Target: arginine transport ATP-binding protein ArtM, from Bacteria (the sequence shown may be one domain of it).

ArtM sequence: MENAQYRLNIGMVFQSFNLFPHLTVLGNLLLAPRYHRLAPEAELKQQACELLHKVGMLEHAWKYPHQLSGGQQQRVAIARALMMRPQIMLFDEPTSALDPEKVNEVLQVIESLAHEGITMVIVTHEMNFCLQSL

Starting binder, a 78-residue minibinder: QPEERVATQRAPLGDPNEVRQYTFTSLDGIPIILLRPPRGPRVEFPFIREKDGLLIEVEIEVDEERGIITVTVRERPQ

Predicted starting complex, target first:
Amino acid sequence: MENAQYRLNIGMVFQSFNLFPHLTVLGNLLLAPRYHRLAPEAELKQQACELLHKVGMLEHAWKYPHQLSGGQQQRVAIARALMMRPQIMLFDEPTSALDPEKVNEVLQVIESLAHEGITMVIVTHEMNFCLQSL
Amino acid sequence: QPEERVATQRAPLGDPNEVRQYTFTSLDGIPIILLRPPRGPRVEFPFIREKDGLLIEVEIEVDEERGIITVTVRERPQ
């Protein structure tokens, strides 16, 4: 039997967003993959722009976290986690701190990523957590 | 060492080509929602829940032959 240790690359998304306040949106996405030298700089920037586009945040790439709504910050946090190419995305109360009108924006991103084949585990008290089955 | 608590729950596996919600309950009653089963028969991962710092270890087993997803949750104070 192969060893029982699982080396999973897990992306984490928290209720409190946890974006670095001194970095732009793009800077937040690029920090970890630069540190780990995952790819050449040009490739990392292309990937970051693609992910920001997927979460609807490309036009905000040069903004700082304080310039964003909670829903926007959460979508950036999702894109940041995806930069590390995780096998699983884990969400810890991803919508609980959001204004009600921003919740659906985050849910739509989560559903879109699930349709692309990403396994998602969501821990939440929100009993109305419902994907776009409508 | 504080007590470790364990719960195991099963649900029917749906169509693997379809996005659907699988809902399980953690030991303190908080829903754990799985969207799209993981690739491979078994995955296991820890996470630290932000609200209280509790270390939670989640194991997800996918038995395609029997059509069952099994989720095991282990909780330990950190």

The structures and the binding outcomes described here all come from computational prediction, not from measurement, so whether any of these designs really binds is unknown.

## Round 1: P31R/G40E

Versus the baseline, here the starting design, the P31R/G40E variant is probably the stronger binder, and both mutations are carried forward. Binder residue 31 sits on a strand that pairs with target T124 through its backbone, and this pairing survives the change. P31 otherwise only touches M127; R31 lies against T124 and M127, and its side chain hydrogen-bonds to the backbone of E126 and M127. In a nearby loop, G40 has no steady contact, while E40 hydrogen-bonds to target Q87. The likely reason is that two polar side chains add hydrogen bonds where there were none, though the two effects cannot be separated.

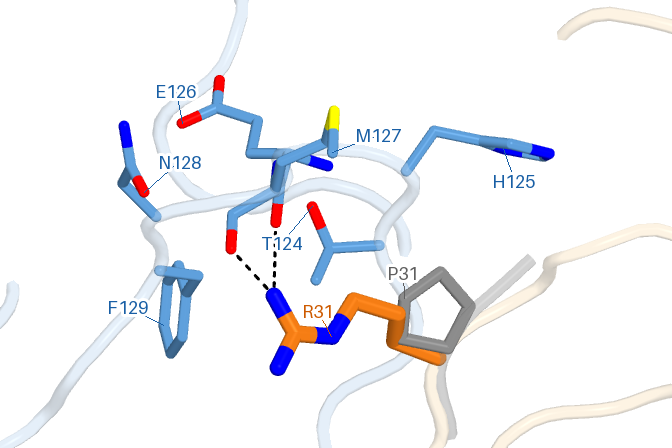
P31R beside target residues T124, E126, M127 and F129, with the old side chain in gray, the new one in orange and the target in blue. In every panel, a dashed line is a polar contact in that particular model; the description keeps to bonds found in a majority of the models.

## Round 2: V19L/R31H/L34Y

Applied to the baseline, V19L/R31H/L34Y is predicted to disfavor binding strongly, and the baseline stays. H31 keeps the backbone pairing with T124 and touches H125 and M127, but loses the arginine's hydrogen bonds to the backbone of E126 and M127. In its loop, L19 rests on target A114 and H115 just as V19 does. On the strand, Y34 gains a firmer contact with V121. The shorter histidine side chain may account for part of the drop, but the three mutations are not isolated.

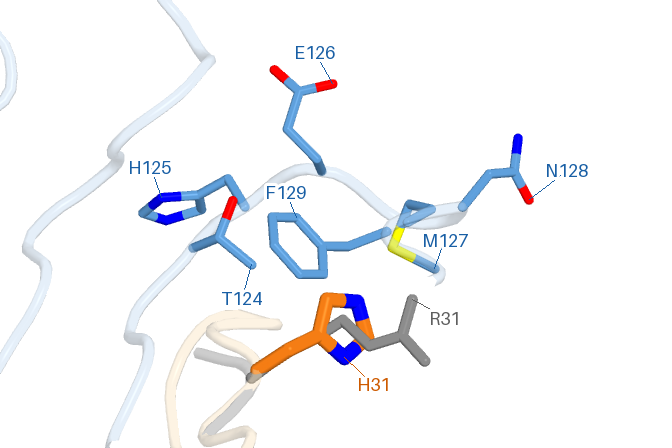
R31H beside target residues T124, H125, E126 and M127.

## Round 3: E40Q/R49M

E40Q/R49M is predicted to be binding-neutral, and the baseline stays. Q40 gives up the hydrogen bond to target Q87 and only grazes G117 and T119. On a neighboring strand, R49 hydrogen-bonds to H125, whereas M49 makes nonpolar contact with D92 and V123. The whole binder also shifts in its predicted pose, so contacts elsewhere are exchanged too. The new nonpolar contacts possibly offset the lost polar ones.

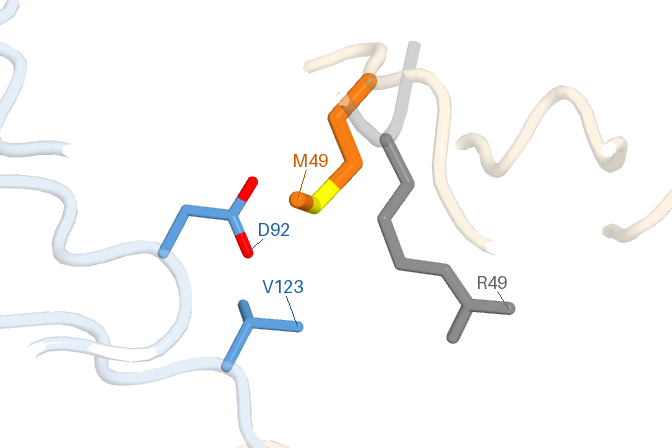
R49M beside target residues D92 and V123, with the earlier binder laid onto the new pose.

## Round 4: Q21Y/V43L/E50K

Versus the baseline, the Q21Y/V43L/E50K variant is probably the weaker binder, and it is set aside. E50, in a loop, hydrogen-bonds to target S16 and N18, and its own backbone bonds to D92; K50 only brushes S16. Q21 loses its hydrogen bond to the backbone of L131, and Y21 bonds to E111 instead. L43 still rests on I88, as V43 does. A plausible reason is that a basic side chain does not reproduce the hydrogen bonds of the acid at position 50.

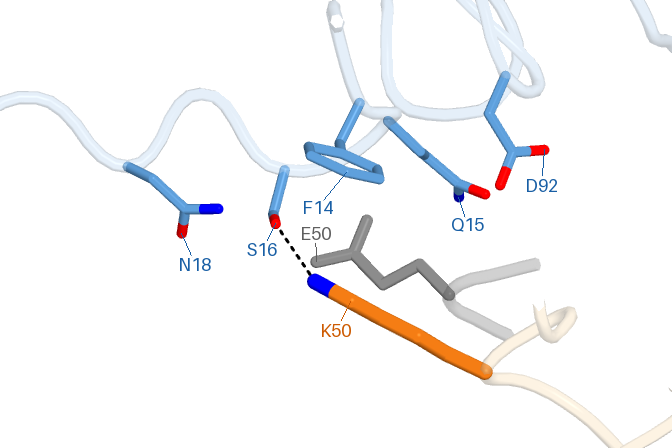
E50K beside target residues F14, S16, N18 and D92.

## Round 5: V19G/R31K/I60F

Applied to the baseline, V19G/R31K/I60F is predicted to disfavor binding, so the baseline stays. G19 has no steady contact, where V19 covers A114 and H115. K31 keeps the strand pairing with T124, the contact with M127 and a hydrogen bond to its backbone, but not the one to E126. F60 gains contact with V121. Glycine has no side chain with which to cover the target, which probably hurts, though the share of each mutation is unknown.

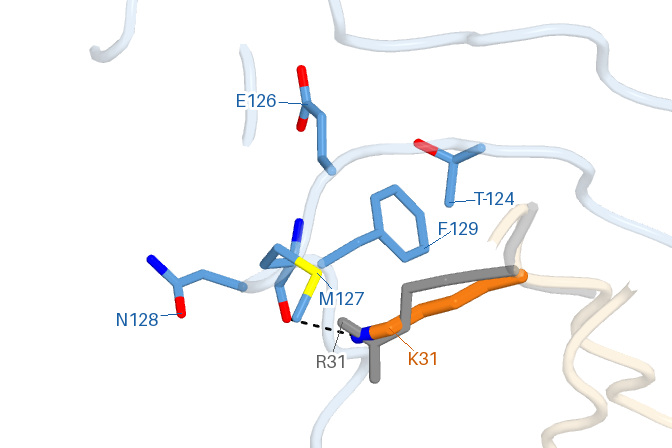
R31K beside target residues T124, E126 and M127.

## Round 6: I32F/L35I/P38S

I32F/L35I/P38S is predicted to be a large loss for binding, and none of it is kept. L35, in a loop, touches A114, M120, I122 and L131 on the target; I35 holds M120 and L131, adds L134, and drops A114 and I122. Its backbone hydrogen bond to M120 remains. F32 still rests on V123, and S38 trades contact with T119 for a backbone hydrogen bond to it. The reduced cover over A114 and I122 may matter, but these contacts alone hardly explain so large a fall.

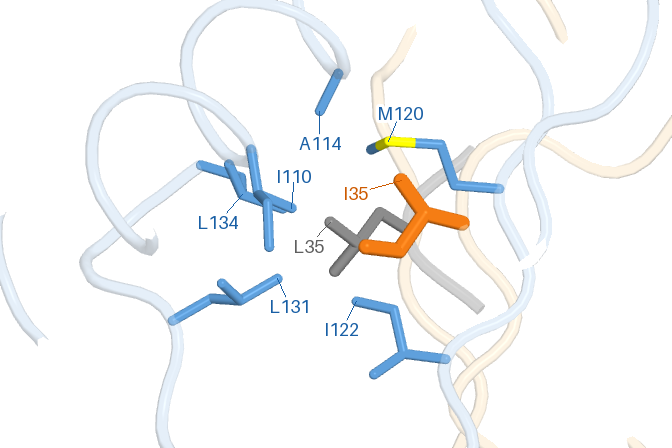
L35I beside target residues A114, M120, I122, L131 and L134.

## Round 7: R36L/E50D

Versus the baseline, the R36L/E50D variant is probably the weaker binder, and the baseline stays. R36 hydrogen-bonds to the backbone of A114 through its side chain and to T119 through its own backbone; L36 loses both and only skims T119. D50 has the same charge as E50 but no steady contact with the target, so the bonds to S16, N18 and D92 all go. The shorter acid probably cannot reach as far, although R36L may contribute as well.

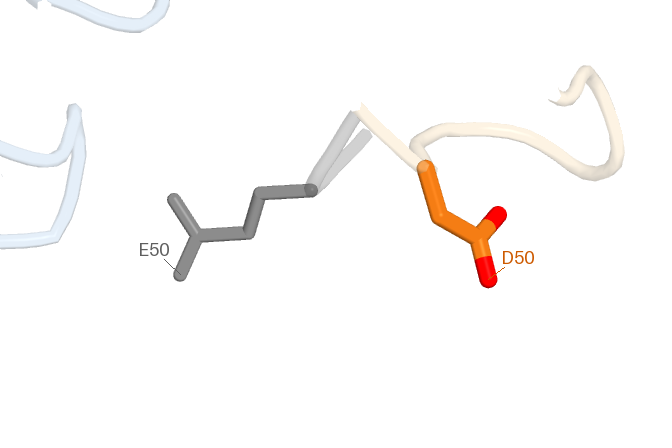
E50D with the earlier binder laid onto the new pose, where no target residue lies close enough to be drawn.

## Round 8: L34Y/E50K

Applied to the baseline, L34Y/E50K is predicted to disfavor binding strongly, and it is not adopted. Y34 touches M120 and V121 as lightly as L34 does. K50 keeps a hydrogen bond to S16 but loses those to the backbone of S16 and to N18, along with contact with F14 and the backbone bond to D92. Nearby, F45 no longer reaches I10, nor F47 L90. Exchanging an acid for a base again appears to thin out this polar network.

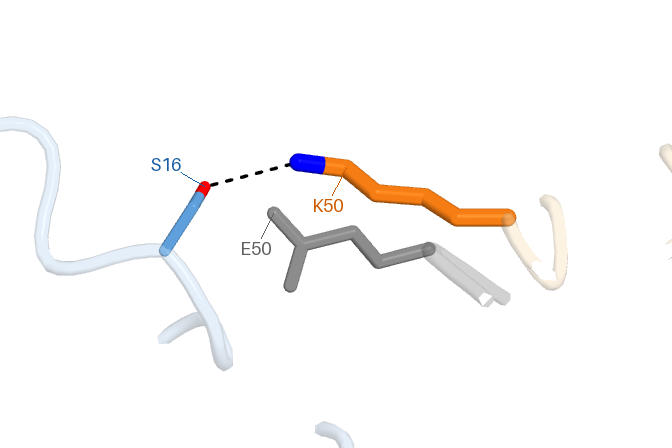
E50K beside target residue S16, with the earlier binder laid onto the new pose.

## Round 9: D28S/K51A/V73I

D28S/K51A/V73I is predicted to be a gain for binding, and all three mutations join the baseline. Their own contacts say little about why. S28 grazes H125 just as D28 does, A51 swaps a slight touch on H125 for one on Q15, and residue 73 has no steady contact before or after. The visible change is at R49, which forms a salt bridge with target E93. That pairing of opposite charges may help, but no single mutation can be credited with it.

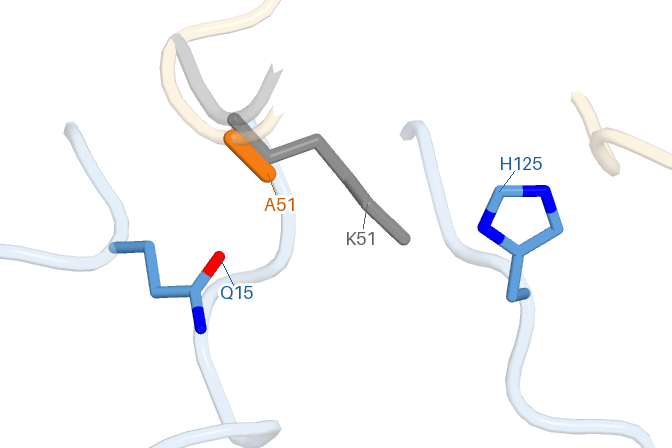
K51A beside target residues Q15 and H125.

## Round 10: R31K/R36A/F45L

Versus the baseline, the R31K/R36A/F45L variant is probably an equally good binder, so the baseline stays. K31 keeps its contacts with T124 and M127 but loses the side chain's hydrogen bonds to the backbone of E126 and M127. A36 loses the bond to A114 and the contacts with G117 and I118, yet its backbone still bonds to T119. L45, on a strand, keeps I88, L90 and V121 and gives up I10. Leucine is still nonpolar, which may be why this patch tolerates it.

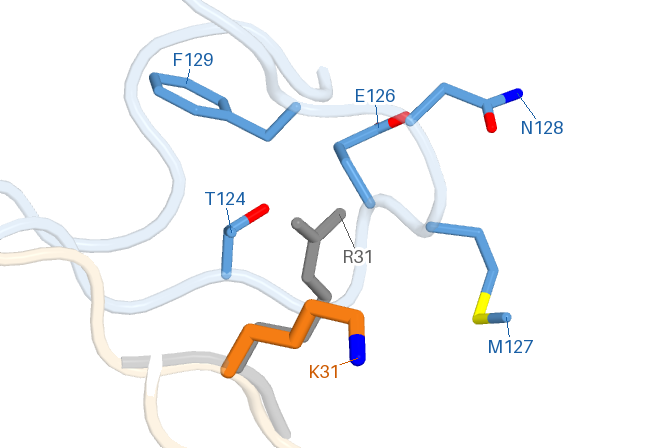
R31K beside target residues T124, E126 and M127.

## Round 11: L34F/R36Y/E40K

Applied to the baseline, L34F/R36Y/E40K is predicted to disfavor binding strongly, and the baseline stays. F34 gains firmer contact with T119 and V121. Y36, however, has no steady contact, losing both the side chain's bond to A114 and the backbone bond to T119. K40 exchanges the hydrogen bond to Q87 for one to the backbone of G117. The loss of the loop's hydrogen bonds around residue 36 is a likely factor, though not an isolated one.

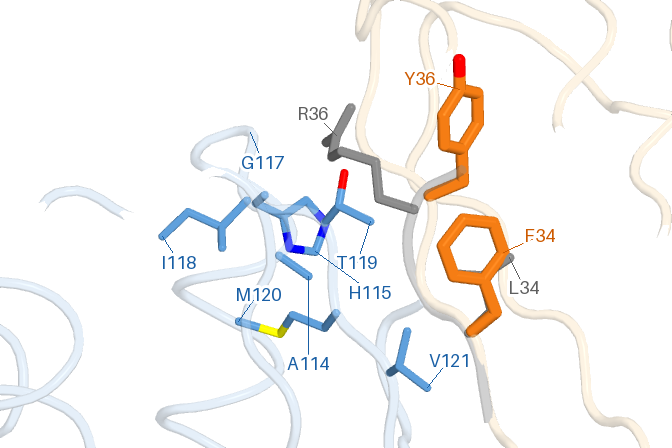
R36Y and L34F beside target residues A114, G117, T119 and V121.

## Round 12: E40D/F45L

E40D/F45L is predicted to be binding-neutral, and the baseline stays. D40 has no steady contact, so the hydrogen bond to Q87 is gone. L45 again keeps I88, L90 and V121 without I10, which P46 now touches. F47 loses L90 and V123, and the salt bridge from R49 to E93 disappears. Nonpolar contacts gained by I33, P46 and I48 may compensate.

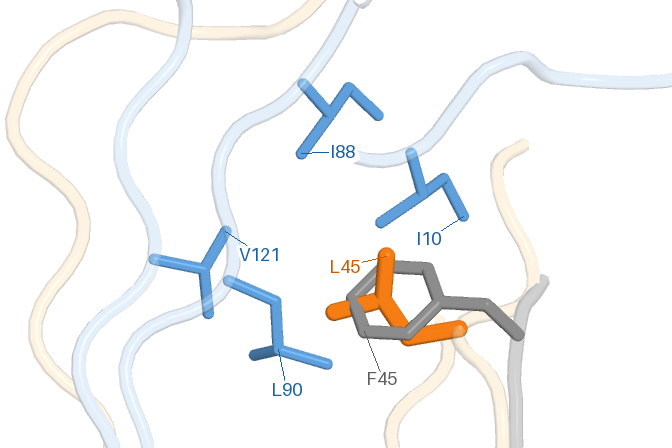
F45L beside target residues I10, I88, L90 and V121.

## Round 13: E40K/F45L/I68E

Versus the baseline, the E40K/F45L/I68E variant is probably an equally good binder, and nothing is carried forward. K40 rests on L8 instead of bonding to Q87. L45 behaves as in the previous round, while I48 takes over L90 and V123 from F47. Residue 68 has no steady contact as isoleucine or as glutamate, so a charge there is plausibly tolerated because it lies away from the target.

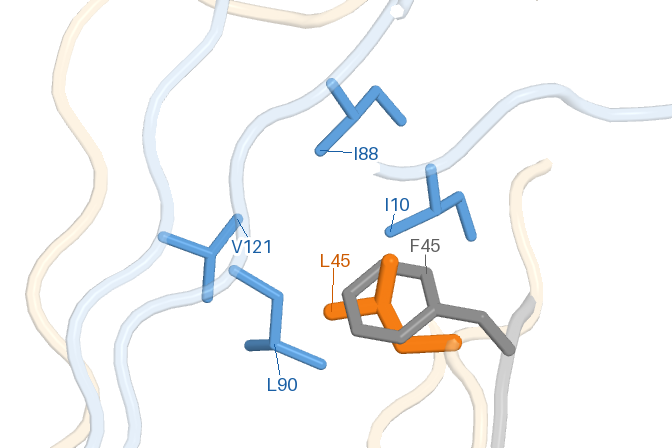
F45L, here alongside E40K and I68E, beside target residues I10, I88, L90 and V121.

## Round 14: L35G/P38K/E50Q

Applied to the baseline, L35G/P38K/E50Q is predicted to disfavor binding strongly, and the baseline stays. G35 keeps only its backbone bond to M120 and loses all the nonpolar contact of L35. K38 still lies against T119 and adds Q87. Q50 keeps its bonds to S16 and D92 but not those to the backbone of Q15 and S16. Removing a large nonpolar side chain at 35 is probably costly, with some uncertainty about the other two.

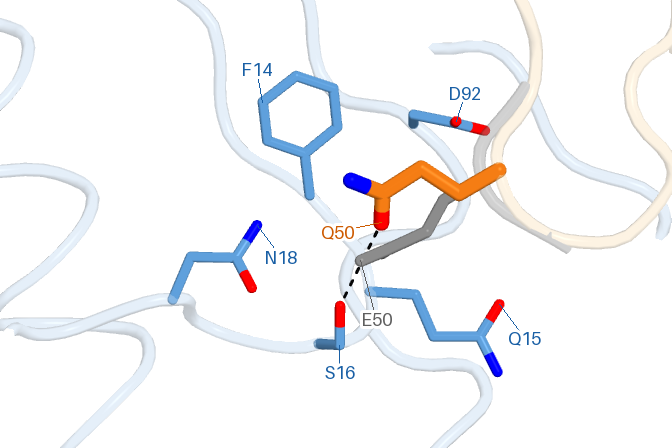
E50Q beside target residues F14, Q15, S16 and D92.

## Round 15: R31K/R36F/V43F

R31K/R36F/V43F is predicted to be a loss for binding, and the baseline stays. K31 keeps the strand pairing and a bond to the backbone of M127. F36 rests on T119 but loses every hydrogen bond of R36. F43 holds I88 and lets go of L8. An aromatic ring at 36 cannot replace the charged side chain's bonding, which may contribute.

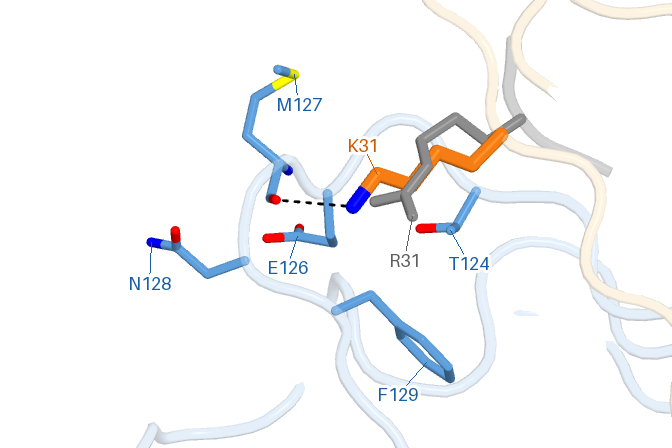
R31K beside target residues T124, E126 and M127.

## Round 16: L34I/L35F/E40F

Versus the baseline, the L34I/L35F/E40F variant is probably an equally good binder, so the baseline stays. F35 keeps M120, I122 and L131, drops A114, and adds I110 and L134. I34 makes the same kind of light contact as L34. F40 replaces the hydrogen bond to Q87 with contact on Q87 and L8. The large nonpolar ring at 35 plausibly suits its nonpolar surroundings.

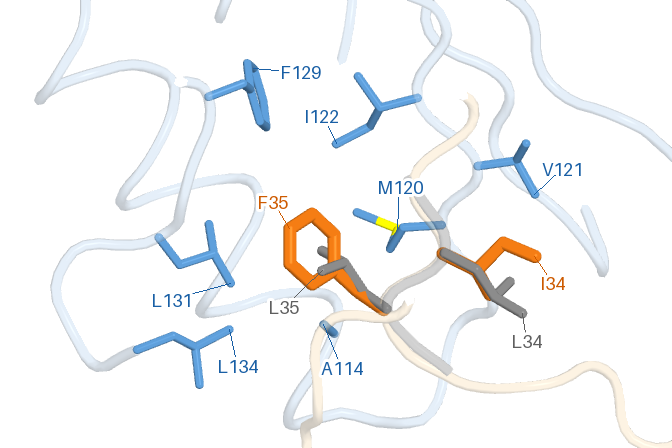
L35F and L34I beside target residues M120, V121, I122, L131 and L134.

## Round 17: I33M/E40F/F47Y

Applied to the baseline, I33M/E40F/F47Y is predicted to disfavor binding, and the baseline stays. M33 keeps both the strand pairing with I122 and the contact with F129. F40 again covers L8 and Q87. Y47 holds L90 and V123 and adds M12 and D92, while E50 loses its bond to the backbone of Q15. Contacts are mostly kept or gained, so they do not explain the decline.

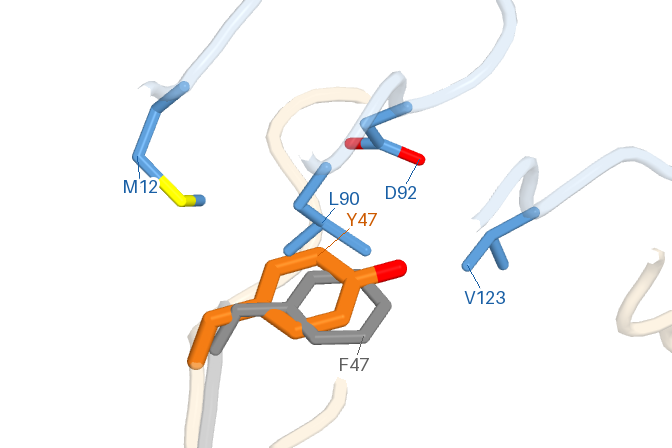
F47Y beside target residues M12, L90, D92 and V123.

## The best design

The overall best is the baseline set in round 9, which carries P31R, G40E, D28S, K51A and V73I. It is predicted to bind far better than the starting design.

Final sequence: QPEERVATQRAPLGDPNEVRQYTFTSLSGIRIILLRPPREPRVEFPFIREADGLLIEVEIEVDEERGIITVTIRERPQ

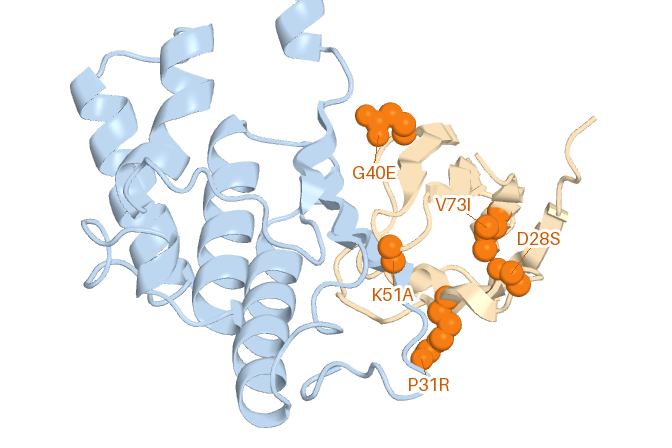
The whole final complex, with the target in pale blue, the binder in pale orange and the side chains that differ from the start as orange spheres.

## What this target wants from a binder

The predictions favor a nonpolar core with polar contacts around it. At position 35, a large nonpolar side chain is the safest choice: phenylalanine is tolerated, while the combinations with isoleucine or glycine fall sharply. Position 45 accepts leucine in place of phenylalanine in all three trials. At 19, keeping a nonpolar side chain over A114 and H115 seems sensible, though both changes there come with others.

Position 31 suits a long basic side chain near the backbone of E126 and M127. Arginine is in the best design; lysine is neutral in one combination and worse in two. Position 50 favors glutamate: lysine, aspartate and glutamine all appear only in weaker variants, never alone. At 36, alanine is tolerated where the backbone bond to T119 remains, whereas leucine, tyrosine and phenylalanine lose that bond and appear in weaker variants. Position 40 is permissive, since several replacements for glutamate can be neutral.

What to avoid, as far as these combinations show, is an aromatic side chain at 34 or 36, a lost nonpolar side chain at 35, and any replacement of the acid at 50.